# Tuning a minibinder against the repressor YtrA

The minibinder covered a surface of helices, loops and short stretches of strand on YtrA, an HTH-type transcriptional repressor from Bacillota. Exposed hydrophobic side chains lay there among arginines and small polar residues. All structures and binding effects described here were predicted by computer, and none was measured.

Target sequence: MKLPIRVSEESREPIYHQIESQIKALIVGGQLSPGTSLPSIRALATELGCSVITTRRAYQNLEIKGFIKTAQGKGTFVREVEDTVQKETKHKAAYDAFRKAISQAEQLGCSREEMQMIFQQLMKEGK

Starting binder, 64 residues: MTREDLFAIGRAAIEAGDIEAAKRAIRLYDEYYAENVPDDANLAGDPLYVFMEQVSDTAFPLRN

Co-folded model of the target and the binder:
Amino acid sequence: MKLPIRVSEESREPIYHQIESQIKALIVGGQLSPGTSLPSIRALATELGCSVITTRRAYQNLEIKGFIKTAQGKGTFVREVEDTVQKETKHKAAYDAFRKAISQAEQLGCSREEMQMIFQQLMKEGK
Amino acid sequence: MTREDLFAIGRAAIEAGDIEAAKRAIRLYDEYYAENVPDDANLAGDPLYVFMEQVSDTAFPLRN
């Protein structure tokens, strides 16, 4: 299978971290369900145009953190993520998204009261 | 290309801070990997692999 991820040498993040972050997001976002088979280290390196050092490092980090598991002779698979880890990862991602939006609104001169009214309006529209 | 050759090439690149030499060492390691390492091999304790992570950090330093 091909993973819907991209890497850039121009980013501030090391390529292995870019791979790690994007796969983690796909897992906790539900785009990669538990039991899904991931590409081999060599196949992913070819697909992304990076070294096997890079893809192996990303997979090792994901496995240590409990997002994937390698079954010897059978490949690498998405794991069931602990409920606590899934909630914390989701919460952090949402927190960061709101933080960026608040910063942009502050630069536009929005007061906290204006932001609260806008947020409440947006929440009603999401019904 | 032997393991000793890869250690020597990678070490020289790190000592010089030579990004292009480090990238060359990585390409040589990938060729070594293709010929000598099974896809599902566990390299967590392999001294050459661990060293090549340092070479990779030299080739792709963090940007500010």

The binder met this surface with its second and third helices and the loop between them. Each design below was compared with the parent sequence, meaning the best design up to that point.

## The helices and their connecting loop

Changing Met52 to Trp in the binder's third helix gave a design that scored below the parent sequence. The flexible methionine had rested against target Ile53, and with tryptophan no reliable binding arrangement emerged. The rigid ring may have been hard to accommodate among the neighbours it had in this sequence.

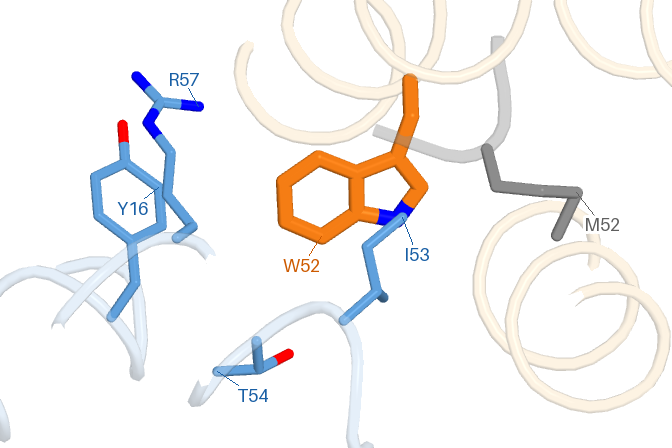
Met52 to Trp, with the old side chain in gray, the new one in orange, and target Tyr16, Ile53, Thr54 and Arg57 in blue. Each close-up shows one of several predicted models, with close polar atoms joined by dashes; only those that persist from model to model count as bonds in the text.

In the binder's loop, Leu43 to Gly scored level with the parent sequence. Glycine gave up nearly all of the leucine's contact with target Arg56, but the backbone of binder Asn42 gained a hydrogen bond to that arginine, and new packing appeared against target Ile41 and Gly73. These gains may have offset the loss. Leucine was kept.

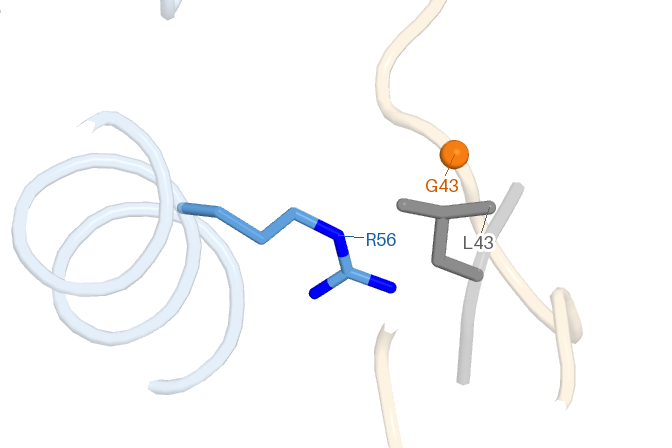
Leu43 to Gly beside target Arg56.

Asp30 to His, in the second helix, underperformed by a wide margin in silico. The aspartate had hydrogen-bonded to target Ser51 and the backbone of Val52, whereas the histidine design could not be placed with confidence. A compact carboxylate is well suited to accepting bonds from a hydroxyl and a backbone amide, and the larger ring probably could not copy that geometry.

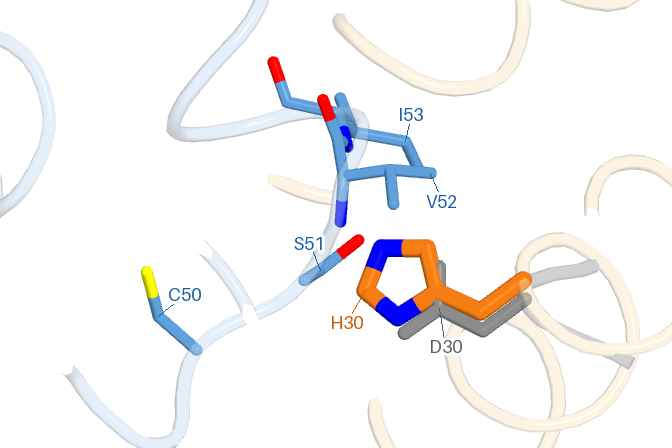
Asp30 to His, laid onto the parent's pose, with target Cys50, Ser51, Val52 and Ile53.

A turn away on the same helix, Ile26 to Glu scored below the parent sequence. Isoleucine had made a hydrophobic contact with target Ile53, and the glutamate left the binder's position uncertain. The cost of pressing a charge against a nonpolar side chain is a likely reason.

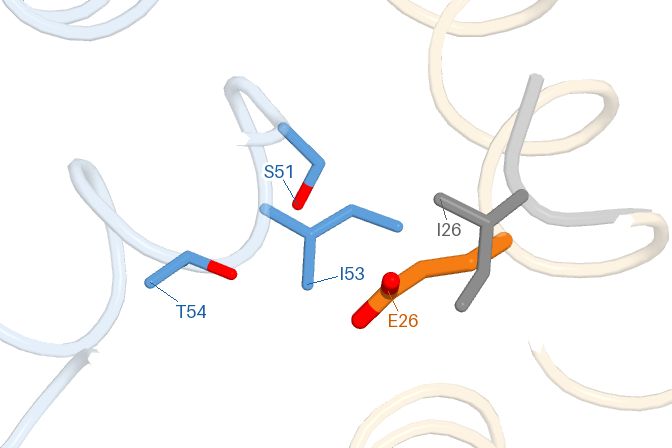
Ile26 to Glu near target Ser51, Ile53 and Thr54.

The loop substitution Asp39 to Tyr underperformed in silico. Asp39 had sat against target Ser40 and formed a salt bridge with Arg42. No dependable complex was predicted with tyrosine, plausibly because a neutral ring could not replace that pairing of charges.

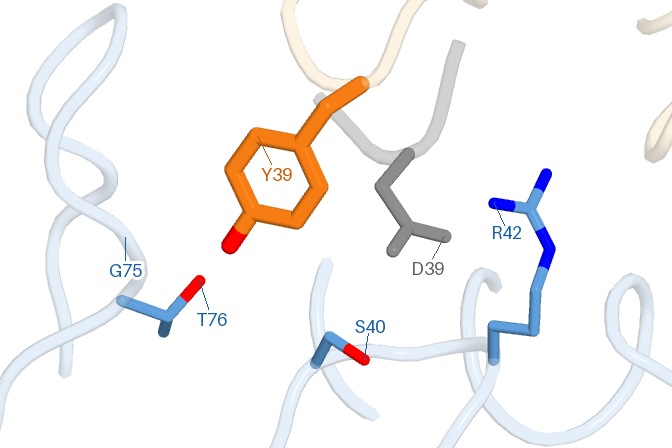
Asp39 to Tyr with target Ser40, Arg42, Gly75 and Thr76.

## Aromatic side chains facing the target

Near the end of the third helix, Phe60 to Asn scored about the same as the parent sequence and was not carried forward. The ring had leaned on target Glu9, while asparagine found no lasting partner. That contact apparently contributed little.

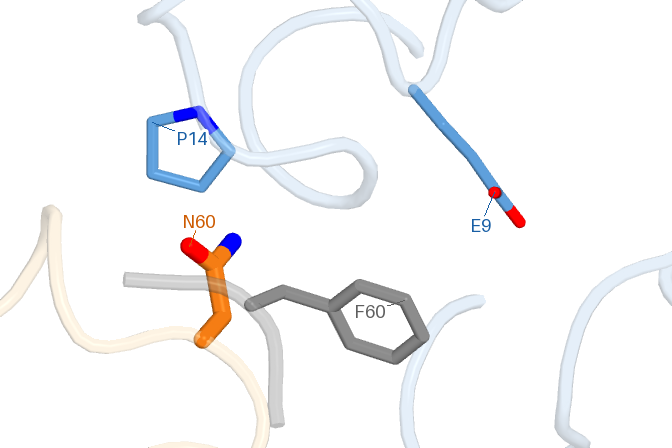
Phe60 to Asn near target Glu9 and Pro14.

Earlier in that helix, Tyr49 to Arg roughly matched the parent sequence in silico. Tyrosine had lain against target Ile53 and Arg56. Arginine kept the Arg56 contact and exchanged the one with Ile53 for a hydrogen bond to target Gln60, seemingly an even trade. Tyrosine stayed.

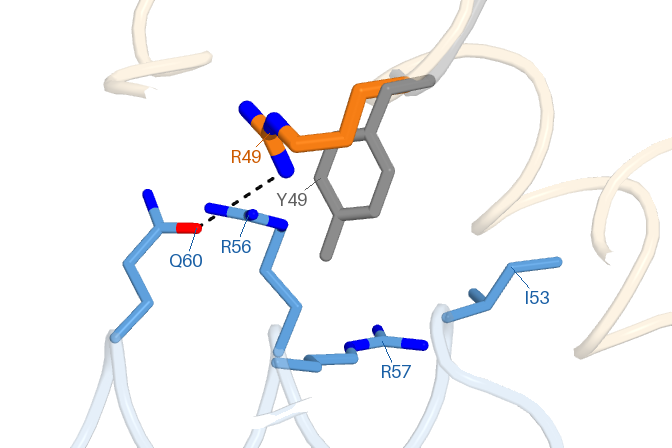
Tyr49 to Arg among target Ile53, Arg56, Arg57 and Gln60.

With Tyr33 to Ser in the second helix, the design scored far above the parent sequence. Tyrosine had touched target Arg42 and Val52 and hydrogen-bonded to Arg56, and serine hardly reached any of them. Binder Tyr29 also lost its contact with Val52. However, binder Asp39 now met target Ile41, and binder Tyr49 gained a hydrogen bond to the backbone of target Ile53.

One reading is that the bulky ring, despite its own contacts, had kept the rest of the interface from settling. A residue that touches the target is not necessarily helping. The Ser33 design became the parent sequence.

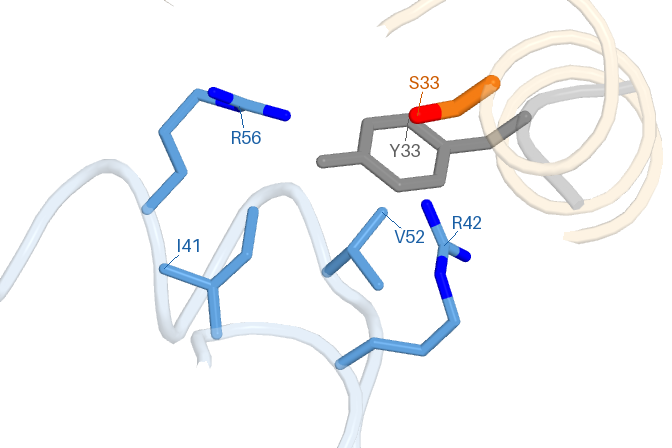
Tyr33 to Ser with target Ile41, Arg42, Val52 and Arg56.

## Around target Arg57

Tyr49 to Val scored far below the new parent sequence. From the third helix, tyrosine had reached across target Ile53, Arg56 and Gln60 and hydrogen-bonded to the backbone of Ile53 and Arg57. Valine only grazed Ile53 and Arg56, and binder Ile26, Asp30 and Asp39 lost contacts too. Since arginine had been tolerated here, albeit before Ser33 was introduced, the position seemed to need length and perhaps a polar tip more than a ring.

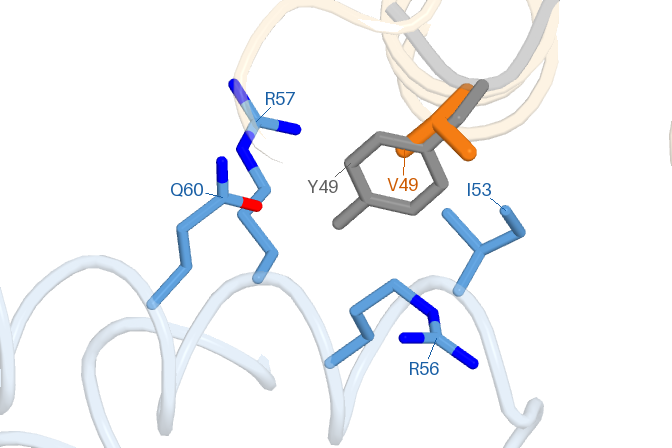
Tyr49 to Val among target Ile53, Arg56, Arg57 and Gln60.

Further along the binder's helix, Asp57 to Lys underperformed heavily in silico. The aspartate had formed a salt bridge with target Arg57, and the lysine design had no trustworthy placement. Reversing the charge probably turned attraction into repulsion.

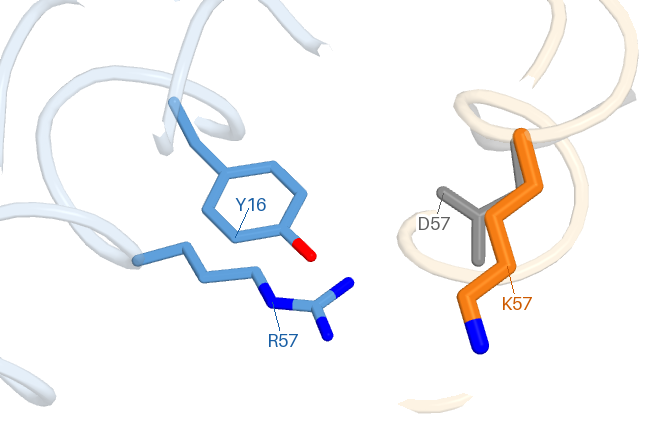
Binder Asp57 to Lys opposite target Tyr16 and Arg57.

One turn back, binder Glu53 to Gln scored on a par with the parent sequence. Glutamine still lay against target Arg57 but lacked the glutamate's salt bridge to it, while binder Tyr49 gained a hydrogen bond to target Gln60. This charge seemed dispensable, perhaps because binder Asp57 remained available to the same arginine. Glutamate was retained.

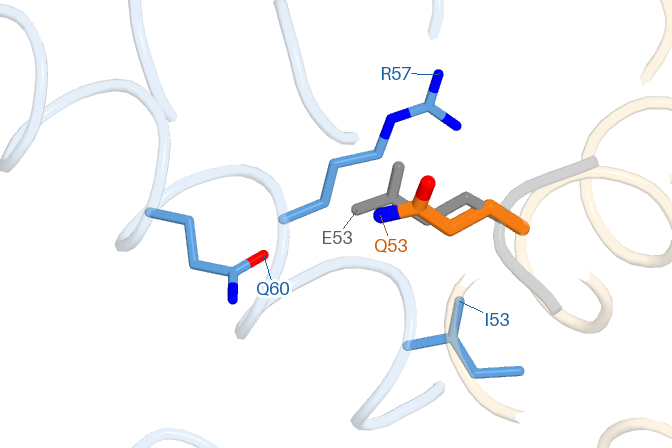
Binder Glu53 to Gln with target Ile53, Arg57 and Gln60.

## Around target Val52 and Ile53

The design carrying Asp30 to Ser in the second helix scored far below the parent sequence. Serine made only a glancing contact with target Val52, and the hydrogen bonds to Ser51 and the Val52 backbone were gone. Binder Asp39 also lost touch with target Ile41. Being small and polar was evidently not enough, which suggests a need for the carboxylate's reach or charge.

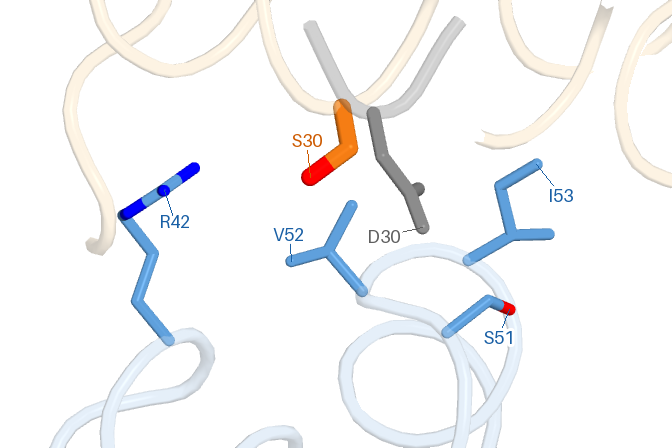
Asp30 to Ser near target Arg42, Ser51, Val52 and Ile53.

Met52 to Trp, now made in the presence of Ser33, scored about even with the parent sequence. Tryptophan rested on target Ile53 as methionine had. Binder Asp30 and Ala44 gained backbone hydrogen bonds to target Arg42 and Gln60 respectively, while binder Asp39 lost packing against target Ser40 and Arg42. The same substitution had underperformed alongside Tyr33, so tolerance for bulk here appeared to depend on the rest of the interface. Methionine remained in place.

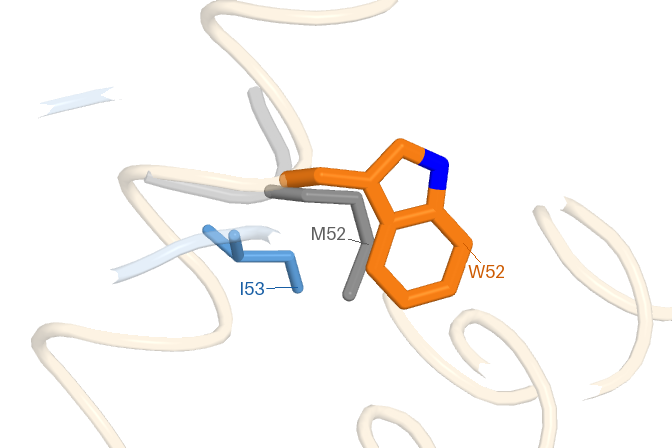
Met52 to Trp against target Ile53.

## The binder's loop and C-terminal end

Val37 to Trp, in the loop, underperformed the parent sequence in silico. Valine had only brushed target Arg42 and Arg56, and tryptophan made no consistent contact. Elsewhere, hydrogen bonds from binder Asp30 to target Ser51 and from binder Tyr49 to the target Ile53 backbone disappeared, as did the contact of binder Asp39 with target Ser40. The large ring may have disturbed how the binder sat.

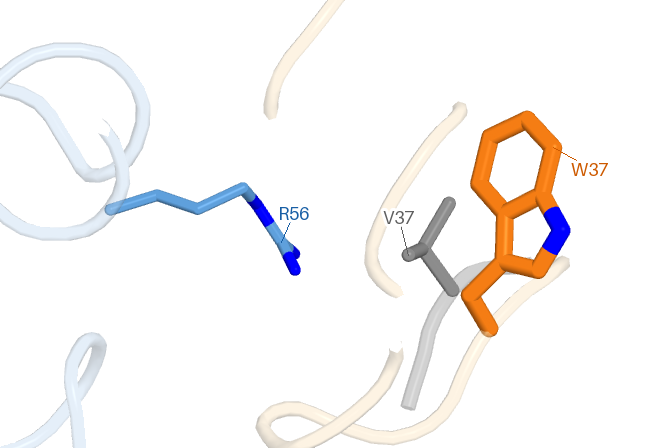
Val37 to Trp near target Arg56.

Late in the third helix, Pro61 to Leu outperformed the parent sequence in silico. Neither residue held a steady contact with the target, so the effect was presumably indirect. Neighbouring Phe60 gained packing against target Glu13 and Pro14, binder Leu62 left Pro14, and binder Asp30 gained contact with target Val52. Proline lacks the amide hydrogen that a regular helix uses, and leucine may have let the helix end present Phe60 better. Leu61 joined Ser33 in the parent sequence.

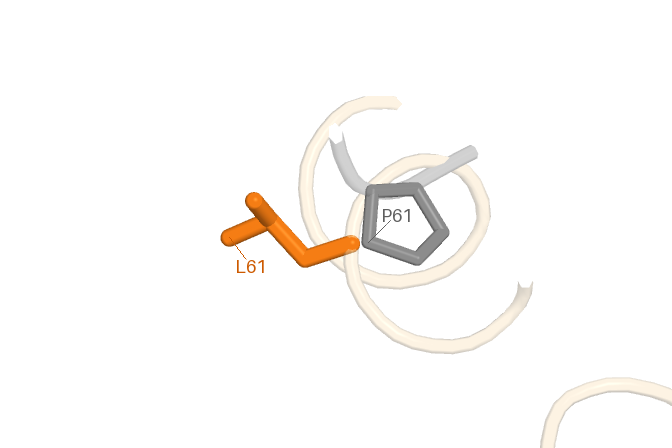
Pro61 to Leu, with no target residue close enough to be drawn.

## Opposite target Ser51

Replacing the second helix's aspartate, Asp30 to Phe gave a design that scored far below the parent sequence. Asp30 had nestled against target Ser51 and Val52 and hydrogen-bonded to both, while the phenylalanine design yielded no convincing complex. As with histidine and serine, loss of the carboxylate was the likely cause.

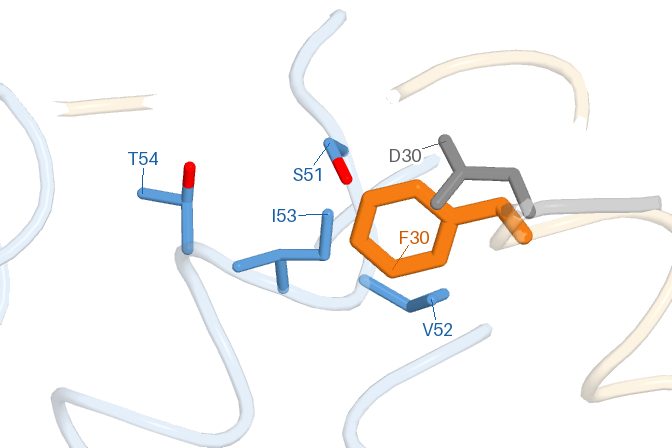
Asp30 to Phe, laid onto the parent's pose, with target Ser51, Val52, Ile53 and Thr54.

## The interface as a whole

The best design combined Tyr33 to Ser with Pro61 to Leu. It scored far above the starting binder, and its interface was predicted with confidence.

Final sequence: MTREDLFAIGRAAIEAGDIEAAKRAIRLYDEYSAENVPDDANLAGDPLYVFMEQVSDTAFLLRN

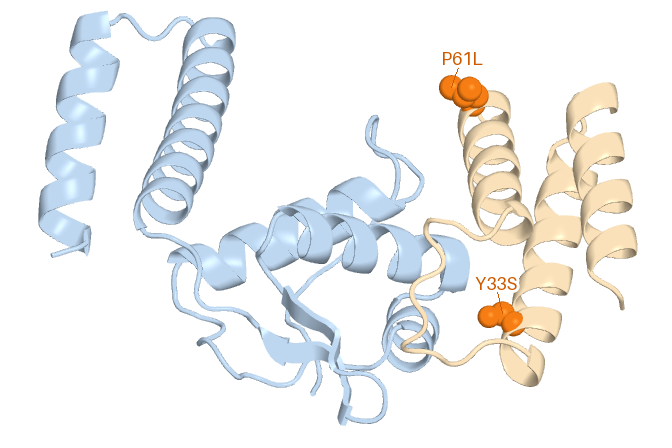
The final complex, with the target in pale blue, the binder in pale orange, and the substituted side chains Ser33 and Leu61 as orange spheres.

The predictions favored aspartate at binder position 30, facing target Ser51 and the Val52 backbone, where every replacement tried scored far lower. They also favored acidic residues at binder positions 39 and 57, paired with target Arg42 and Arg57. Target Ile53 was best served by hydrophobic partners at binder positions 26 and 52, together with a long side chain capable of hydrogen bonding at 49. Binder positions 43, 53 and 60 each tolerated the one substitution tried.

Both predicted gains came from residues with little or no target contact of their own: a small side chain at 33 and a helix-friendly one at 61. The predictions argued against a charge at 26, a positive charge at 57, a short side chain at 49, and large rings at loop positions 37 and 39.